The starting design was a 64-residue minibinder set against an SseB family protein from Carbonactinospora thermoautotrophica.

Target: MSETGPEGLQNSMEAALARLVDGGDHLEFLQALAGSEVLLPQPEGHGEQTVLPIMQEQDGQQFIPAFTSTERLAEAGLADQEVVAVGGAELGAHWPADPLPLTLNPGSEISVAVPPEAMRALPNLLGS

Starting binder: SYITLFEYYEELQKEGLNISYEEFLKRLKEFIEKIKDKKILKRYGIYYKPLKNGGFLIWIRKSN

Modelled complex:
Amino acid sequence: MSETGPEGLQNSMEAALARLVDGGDHLEFLQALAGSEVLLPQPEGHGEQTVLPIMQEQDGQQFIPAFTSTERLAEAGLADQEVVAVGGAELGAHWPADPLPLTLNPGSEISVAVPPEAMRALPNLLGS
Amino acid sequence: SYITLFEYYEELQKEGLNISYEEFLKRLKEFIEKIKDKKILKRYGIYYKPLKNGGFLIWIRKSN
């Protein structure tokens, strides 16, 4: 029936991210992330297991990339990249002990880095 | 099978690697940057994809 996406935008996660980038509330963003799915690039041939990809920037910084929509994947040149959708709270519940942050939409105007401690807190925010 | 970077580190620790995780990350980064070759890296279980913005994606596969 609706010509808009599920909630009137591409998805509610992207709306929360756009508000955060525009100076919005960090808690609101983390709550949205906890209740949303993000897309993780997966290696060729299999997407059955959720593999945490590692991205390296030109300056040598490392992080785990994720994308809020297929449009953000396309903007990064990954339109044909196999992905898996994973809930933010689920990622946080199993976030590794390492210090790597999650970076949403790397290289996009609506990009944000989420520190590992914030990722691990996401399960506590689910259902708020 | 594919593994996380931390799982990779943990396995190397069990095999006698005796460095911090931070030092491991530094050495892995330097290794990848020095090689920058999909065929060579794949032999080490590292799947490498360059990105249009100049960065890279990698995935770690546990293989012999």
């Amino acid at each position: 029936m609706s010509e808009t996406g599920p909630e009137g935008l591409q998805n509610s996660m992207e709306a929360a991210l756009a508000r955060l980038v525009d100076g919005g509330d960090h808690l609101e963003f983390l709550q949205a992330l906890a209740g949303s799915e993000v897309l993780l690039p997966q290696p060729e041939g299999h997407g059955e297991q959720t593999v945490l990809p590692i991205m390296q920037e030109q300056d040598g910084q490392q992080f785990i990339p994720a994308f809020t929509s297929t449009e953000r994947l396309a903007e990064a040149g990954l339109a044909d990249q196999e992905v898996v959708a994973v809930g933010g709270a689920e990622l946080g519940a199993h976030w590794p002990a390492d210090p790597l942050p999650l970076t949403l939409n790397p290289g996009s105007e609506i990009s944000v880095a989420v520190p590992p401690e914030a990722m691990r807190a996401l399960p506590n925010l689910l259902g708020s | 099978s594919y593994i996380t970077l931390f799982e990779y580190y943990e396995e190397l620790q069990k095999e006698g690697l005796n460095i911090s995780y931070e030092e491991f990350l530094k050495r892995l980064k330097e290794f990848i940057e020095k090689i920058k070759d999909k065929k060579i890296l794949k032999r080490y279980g590292i799947y490498y994809k360059p990105l249009k913005n100049g960065g890279f994606l990698i995935w770690i596969r546990k293989s012999n």

The binder's third strand paired with a target strand, Phe56 and Ile58 making backbone hydrogen bonds to target Gln56 and Ile54. Binder Leu57 and Trp59 lay against target Pro41, while binder Phe6 and Tyr21 reached the loop around target Asp98. All structures and binding outcomes here were computed, and none was measured.

## Variant 1: E33S, K52N

Carrying E33S and K52N, the binder was predicted to bind about like the starting design, which remained the incumbent. In the second helix, Ser33 hydrogen-bonded to target Gln56, which the glutamate had only grazed. Binder loop residue 52 lost its faint touch on target Gly77.

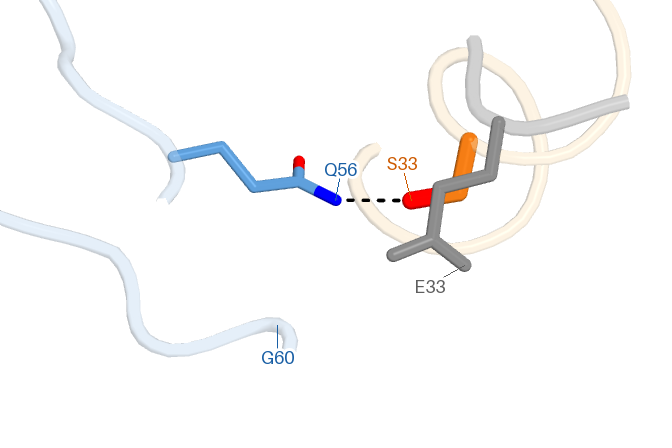
E33S near target Gln56 and Gly60, with the old side chain gray, the new one orange and target residues blue. In every panel, a dashed line is a polar contact in that particular model; a bond that most other predictions lack is treated as absent in the text.

## Variant 2: K49E, L57F, I58L

With K49E, L57F and I58L, the modelled complex appeared far less stable than the incumbent and had no reliable pose. Binder Lys49 had rested on target Leu78 and Gln81, and the other two positions belonged to the pairing strand. The charge reversal and the reshaped side chains could not be judged separately.

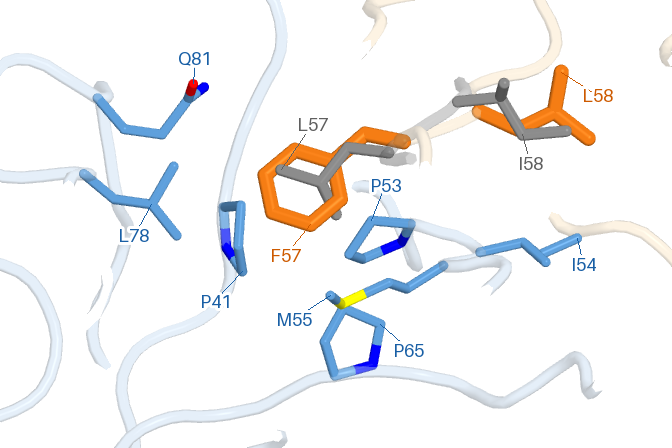
L57F and I58L with target Pro41, Ile54 and Met55.

## Variant 3: I58V

As for I58V, the binder ended up with weaker predicted binding. Val58 kept the backbone hydrogen bond to target Ile54 but no longer packed against it. Valine is one carbon shorter, which probably cost some hydrophobic contact in this pose.

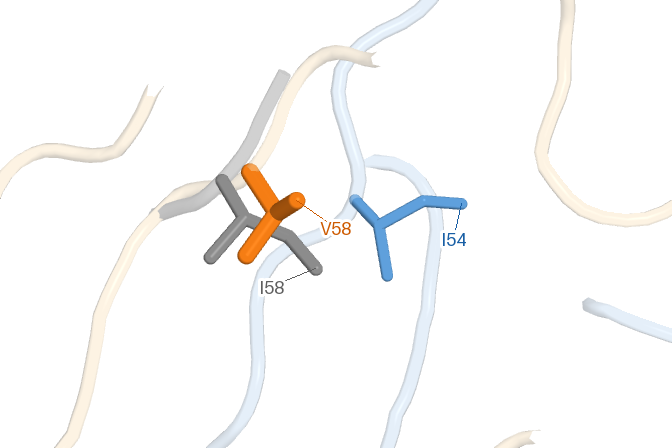
I58V beside target Ile54.

## Variant 4: E33K

E33K amounted to a downgrade in predicted binding. Binder Glu33 had brushed target Gln56, and lysine found no steady partner. So small a contact change does not explain the result.

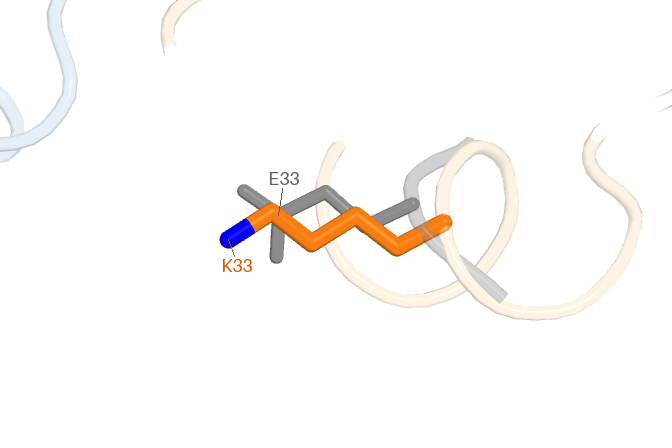
E33K, with the old binder laid onto the new pose and no target residue close enough to draw.

## Variant 5: W59R

Carrying W59R, the binder was predicted to bind far worse than the incumbent, and could not be placed with confidence. Its Trp59 had hydrogen-bonded to the backbone of target Pro41 and covered Pro41, Gln42, Pro43, Val51 and Pro53. Arginine can donate hydrogen bonds too, but is presumably a poor substitute for a broad ring on this proline-rich surface.

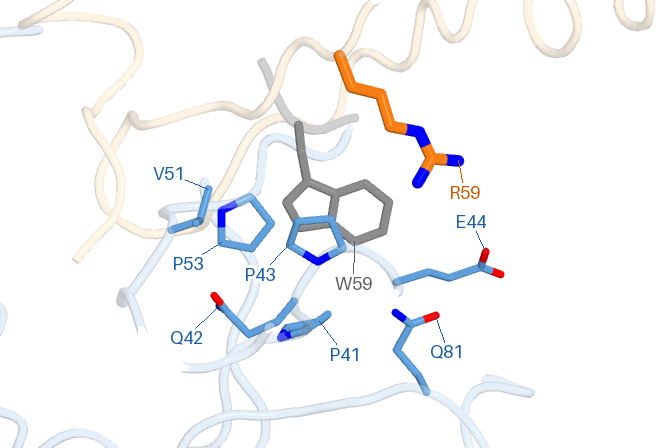
W59R near target Pro41, Pro43 and Pro53, with the variant laid onto the earlier pose.

## Variant 6: L51V, L57Y

With L51V and L57Y, the complex appeared less stable in the prediction, and its pose was uncertain. Both binder leucines had packed on target Met55 from neighbouring strands. Shortening one while giving the other a bulky phenol may have spoiled that fit.

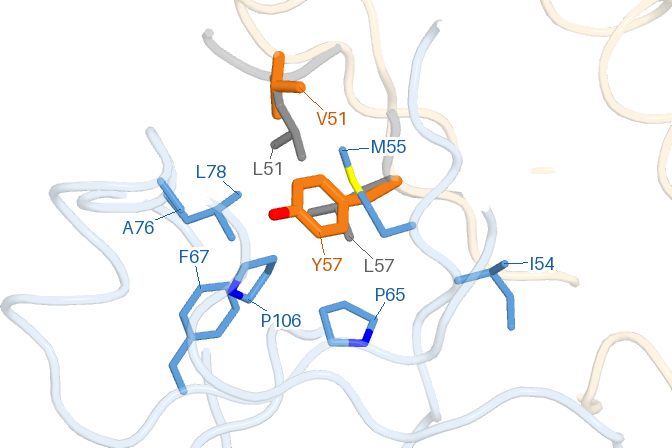
L57Y and L51V with target Met55, Pro65 and Leu78.

## Variant 7: E33K, W59I

As for E33K with W59I, predicted binding ended up far worse, with no dependable pose. E33K alone had done less harm, which pointed to the loss of binder Trp59. Isoleucine is hydrophobic but has neither the ring nor its hydrogen-bond donor.

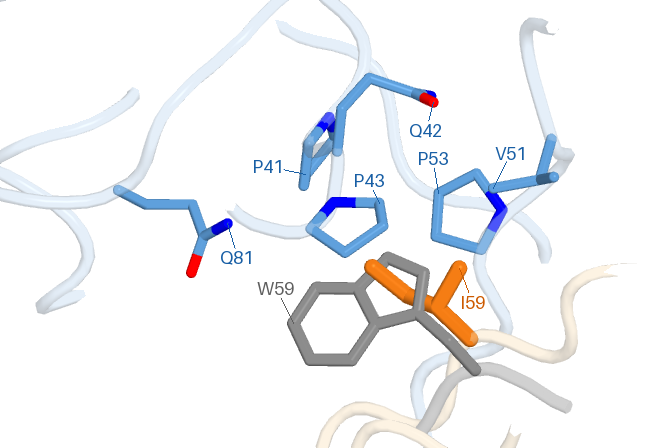
W59I among target Pro41, Gln42, Pro43, Val51 and Pro53.

## Variant 8: I3Y

I3Y was a large upgrade to predicted binding and became the incumbent. In the binder's first strand, Ile3 had made no steady contact, and tyrosine only skimmed target Val51 and Leu52. However, the pose shifted, and binder Tyr2 left target Pro43 and Val51 for Thr50, Leu52 and Leu91. The benefit probably came from reseating this strand more than from the new ring's own contacts.

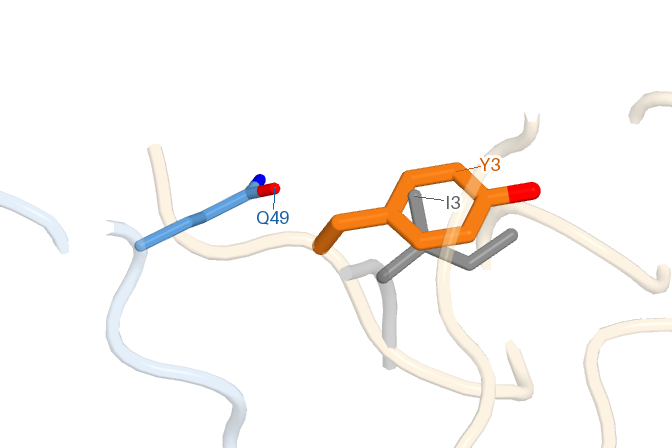
I3Y near target Gln49, with the old binder laid onto the new pose.

## Variant 9: L5R, F6R, I58V

Carrying L5R, F6R and I58V, the binder was expected to bind far worse than the incumbent and had no trustworthy pose. In its first helix, Leu5 had packed on target Ile54, and Phe6 on Ala97, Asp98 and Pro99. Arginines might seem suited to a nearby aspartate, but they replaced nonpolar packing, and the paired strand was trimmed as well.

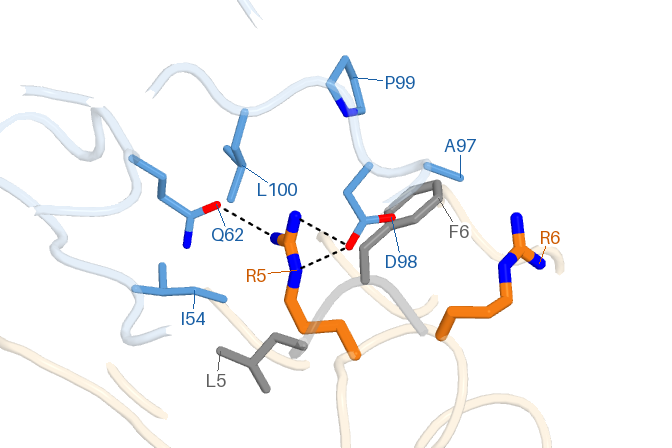
L5R and F6R near target Ile54, Ala97, Asp98 and Pro99.

## Variant 10: F56Y, I58V, R61A

With F56Y, I58V and R61A, the modelled complex appeared less stable than the incumbent. Binder Tyr56 and Val58 kept their backbone pairing and packed on target Gln56 and Ile54. In the following loop, Ala61 hardly reached target Val51, where arginine had packed, one plausible source of the loss.

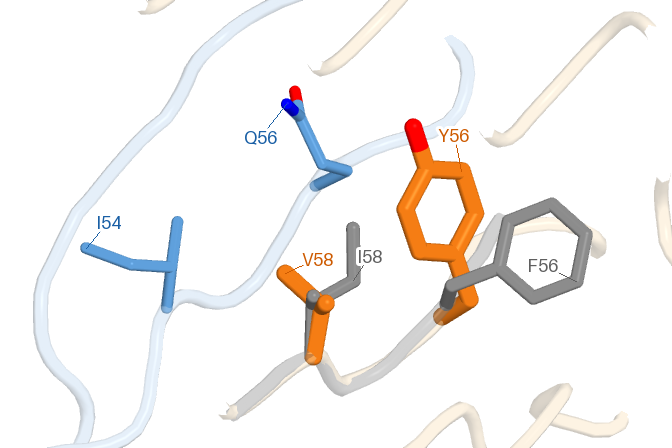
I58V and F56Y beside target Ile54 and Gln56.

## Variant 11: T4S, K29M

As for T4S with K29M, the binder ended up with better predicted binding, and both mutations were carried forward. Binder Ser4 kept target Leu52 but let go of Pro96. Binder Met29 added target Ile54 to the lysine's Gln56 contact, suiting an uncharged, flexible side chain. Binder Ser1 also paired with target Thr50, and Tyr2 hydrogen-bonded to target Glu90, but both bonds had appeared in variant 10 too, so they alone could not explain the gain.

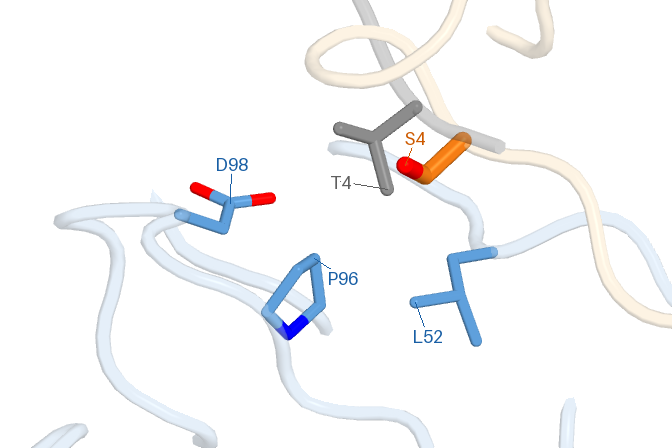
T4S near target Leu52, Pro96 and Asp98.

## Variant 12: Y2F, F6R, K49N

Together, Y2F, F6R and K49N were a predicted downgrade. Binder Phe2 lost the hydrogen bond to target Glu90 but added packing on Leu52, Val86 and Leu91. Binder Arg6 held only target Pro96, giving up Ala97 and Asp98, while binder Asn49 traded packing on target Leu78 and Gln81 for a hydrogen bond to Gln81. Those losses, and that of Ser1's pairing, may have outweighed the gains.

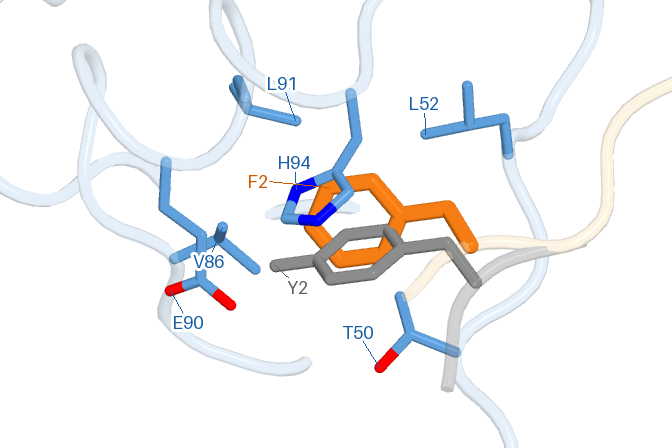
Y2F among target Thr50, Val86, Glu90, Leu91 and His94.

## Variant 13: L5R, I58V, R61M

Carrying L5R, I58V and R61M, the binder was predicted to bind worse than the incumbent. Its Arg5 gained a salt bridge to target Asp98 and a hydrogen bond to Gln62, but binder Phe6 lost Asp98 and Met29 lost target Ile54. Binder Val58 kept its contacts, and Met61 packed on the target loop without arginine's hydrogen bonds to the Gly45 and His46 backbone. The new polar contacts apparently did not repay the losses.

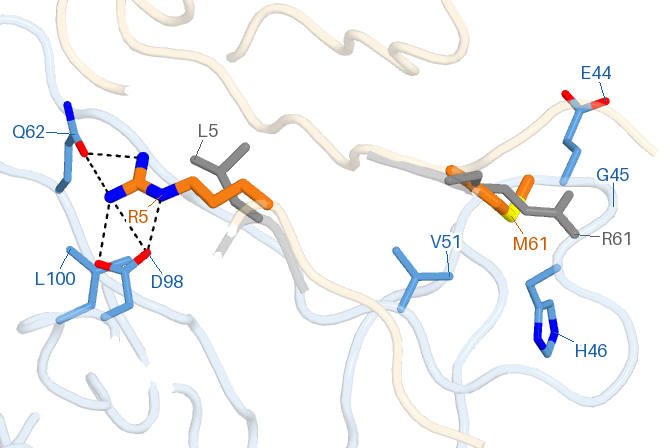
R61M and L5R with target Gly45, His46, Val51, Gln62 and Asp98.

## Variant 14: L57E

With L57E, the complex appeared far less stable in the model, and no convincing pose emerged. Binder Leu57 had sat among target Pro41, Met55, Pro65 and Leu78. A carboxylate there would probably have to shed water with no charged partner to compensate.

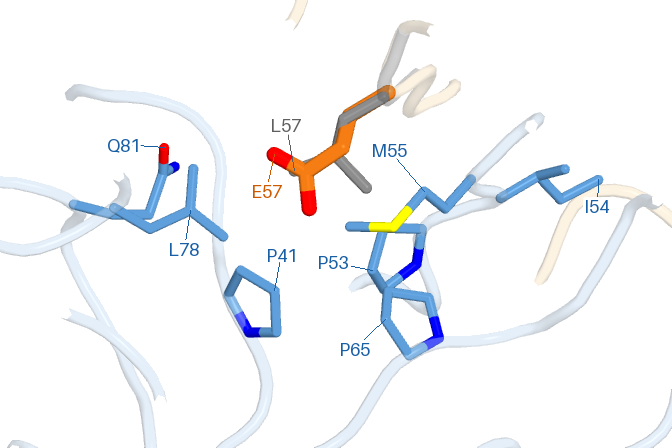
L57E among target Pro41, Met55, Pro65 and Leu78.

## Variant 15: Y2F, I58V, R61M

As for Y2F, I58V and R61M, predicted binding ended up better, making this the incumbent. Binder Phe2 exchanged the hydrogen bond to target Glu90 for added packing on Val86. Binder Val58 still packed on target Ile54, Met61 lay on target Pro43, Gly45, His46 and Val51, and binder Lys62 gained a backbone hydrogen bond to target Gln49. Variant 13 had shared I58V and R61M, so the difference lay in adding Phe2, keeping Leu5, or both.

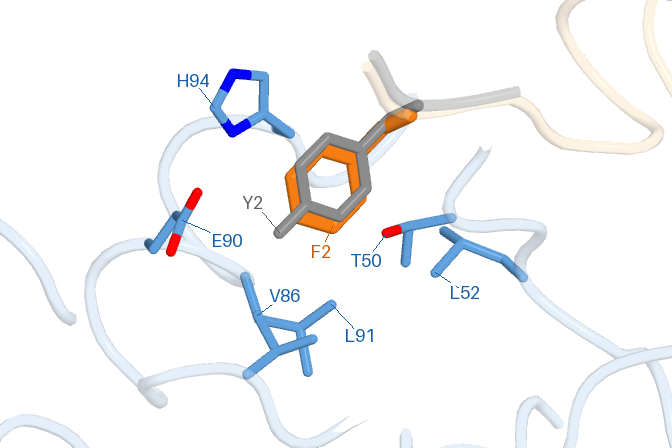
Y2F with target Thr50, Leu52, Val86, Glu90 and His94.

## Variant 16: F6L, Y21F, M61F

F6L, Y21F and M61F added up to a downgrade in expected binding. Binder Leu6 reached only target Pro96, and binder Phe21, lacking the hydroxyl, lost the hydrogen bond to target Asp98 along with packing on Pro99. Binder Phe61 dropped target Gly45. A looser hold on the Asp98 loop was a likely contributor.

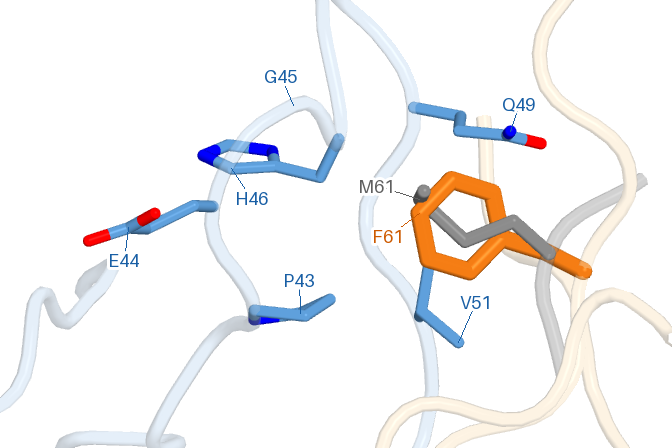
M61F near target Pro43, Gly45, His46 and Val51.

## Variant 17: L5A

Carrying L5A, the binder was predicted to bind much like the incumbent, which stayed in place. Ala5 only grazed target Ile54, while binder Leu25 picked up target Gln62 and Leu100. Either the leucine's packing mattered little or these contacts compensated.

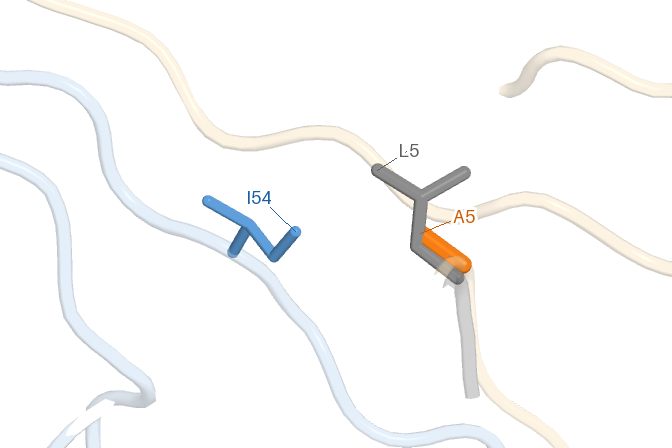
L5A beside target Ile54.

## Variant 18: L5I, F6H, W59I

With L5I, F6H and W59I, the modelled complex appeared far less stable than the incumbent. Binder Ile5 and His6 kept their predecessors' partners, but Ile59 lost both the hydrogen bond and the packing to target Pro41. That made tryptophan's removal the leading suspect, although it was not isolated here.

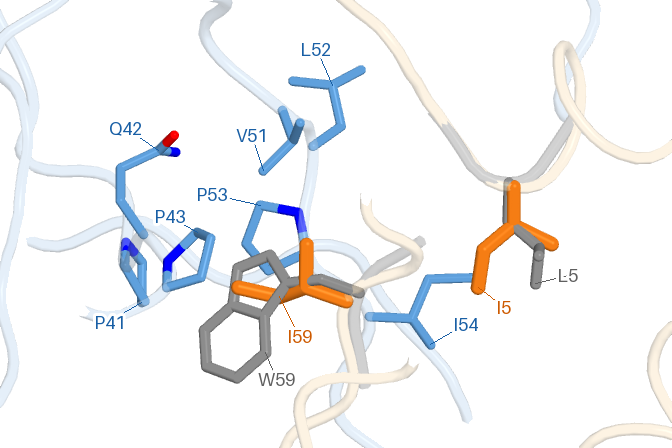
W59I and L5I with target Pro41, Pro43, Pro53 and Ile54.

## The overall best design

Variant 15 finished on top, carrying Y2F, I3Y, T4S, K29M, I58V and R61M. It was predicted to bind far better than the start, with a confidently modelled interface.

Final binder: SFYSLFEYYEELQKEGLNISYEEFLKRLMEFIEKIKDKKILKRYGIYYKPLKNGGFLVWIMKSN

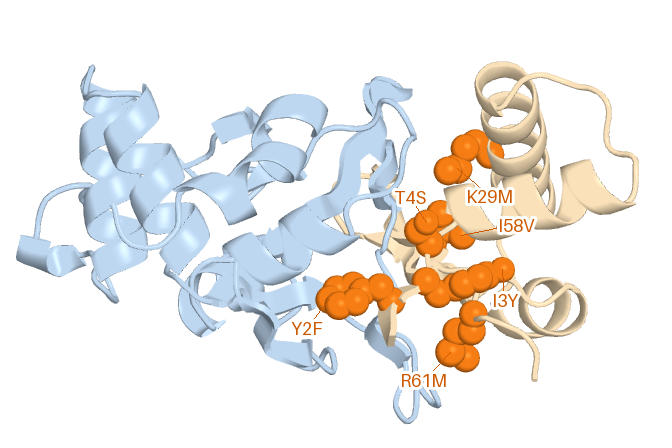
The whole final complex, with the target pale blue, the binder pale orange and side chains that differ from the start as orange spheres.

The predictions favored backbone pairing by two binder strands: Ser1 and Tyr3 with target Thr50 and Leu52, and Phe56 and Val58 with target Gln56 and Ile54. Tyrosine at binder position 3 gave the clearest single gain, with an aromatic ring at position 2 lying toward target Glu90 and His94.

They also favored binder Trp59 over the target's prolines and Leu57 against target Met55, since every variant replacing either fared worse. The target's Asp98 loop appeared to suit binder Phe6 and the hydroxyl of Tyr21, though these were only changed alongside other positions. Methionine fitted at binder positions 29 and 61 in combination, position 5 tolerated alanine, and valine at 58 depended on context, having hurt on its own in the starting design.

The main thing the predictions disfavored was charge at the nonpolar contacts, most clearly at binder positions 57 and 59 and probably at 5 and 6. Lysine at 33 was also best avoided, and a new hydrogen bond or salt bridge was no guarantee of better predicted binding when packing was lost elsewhere.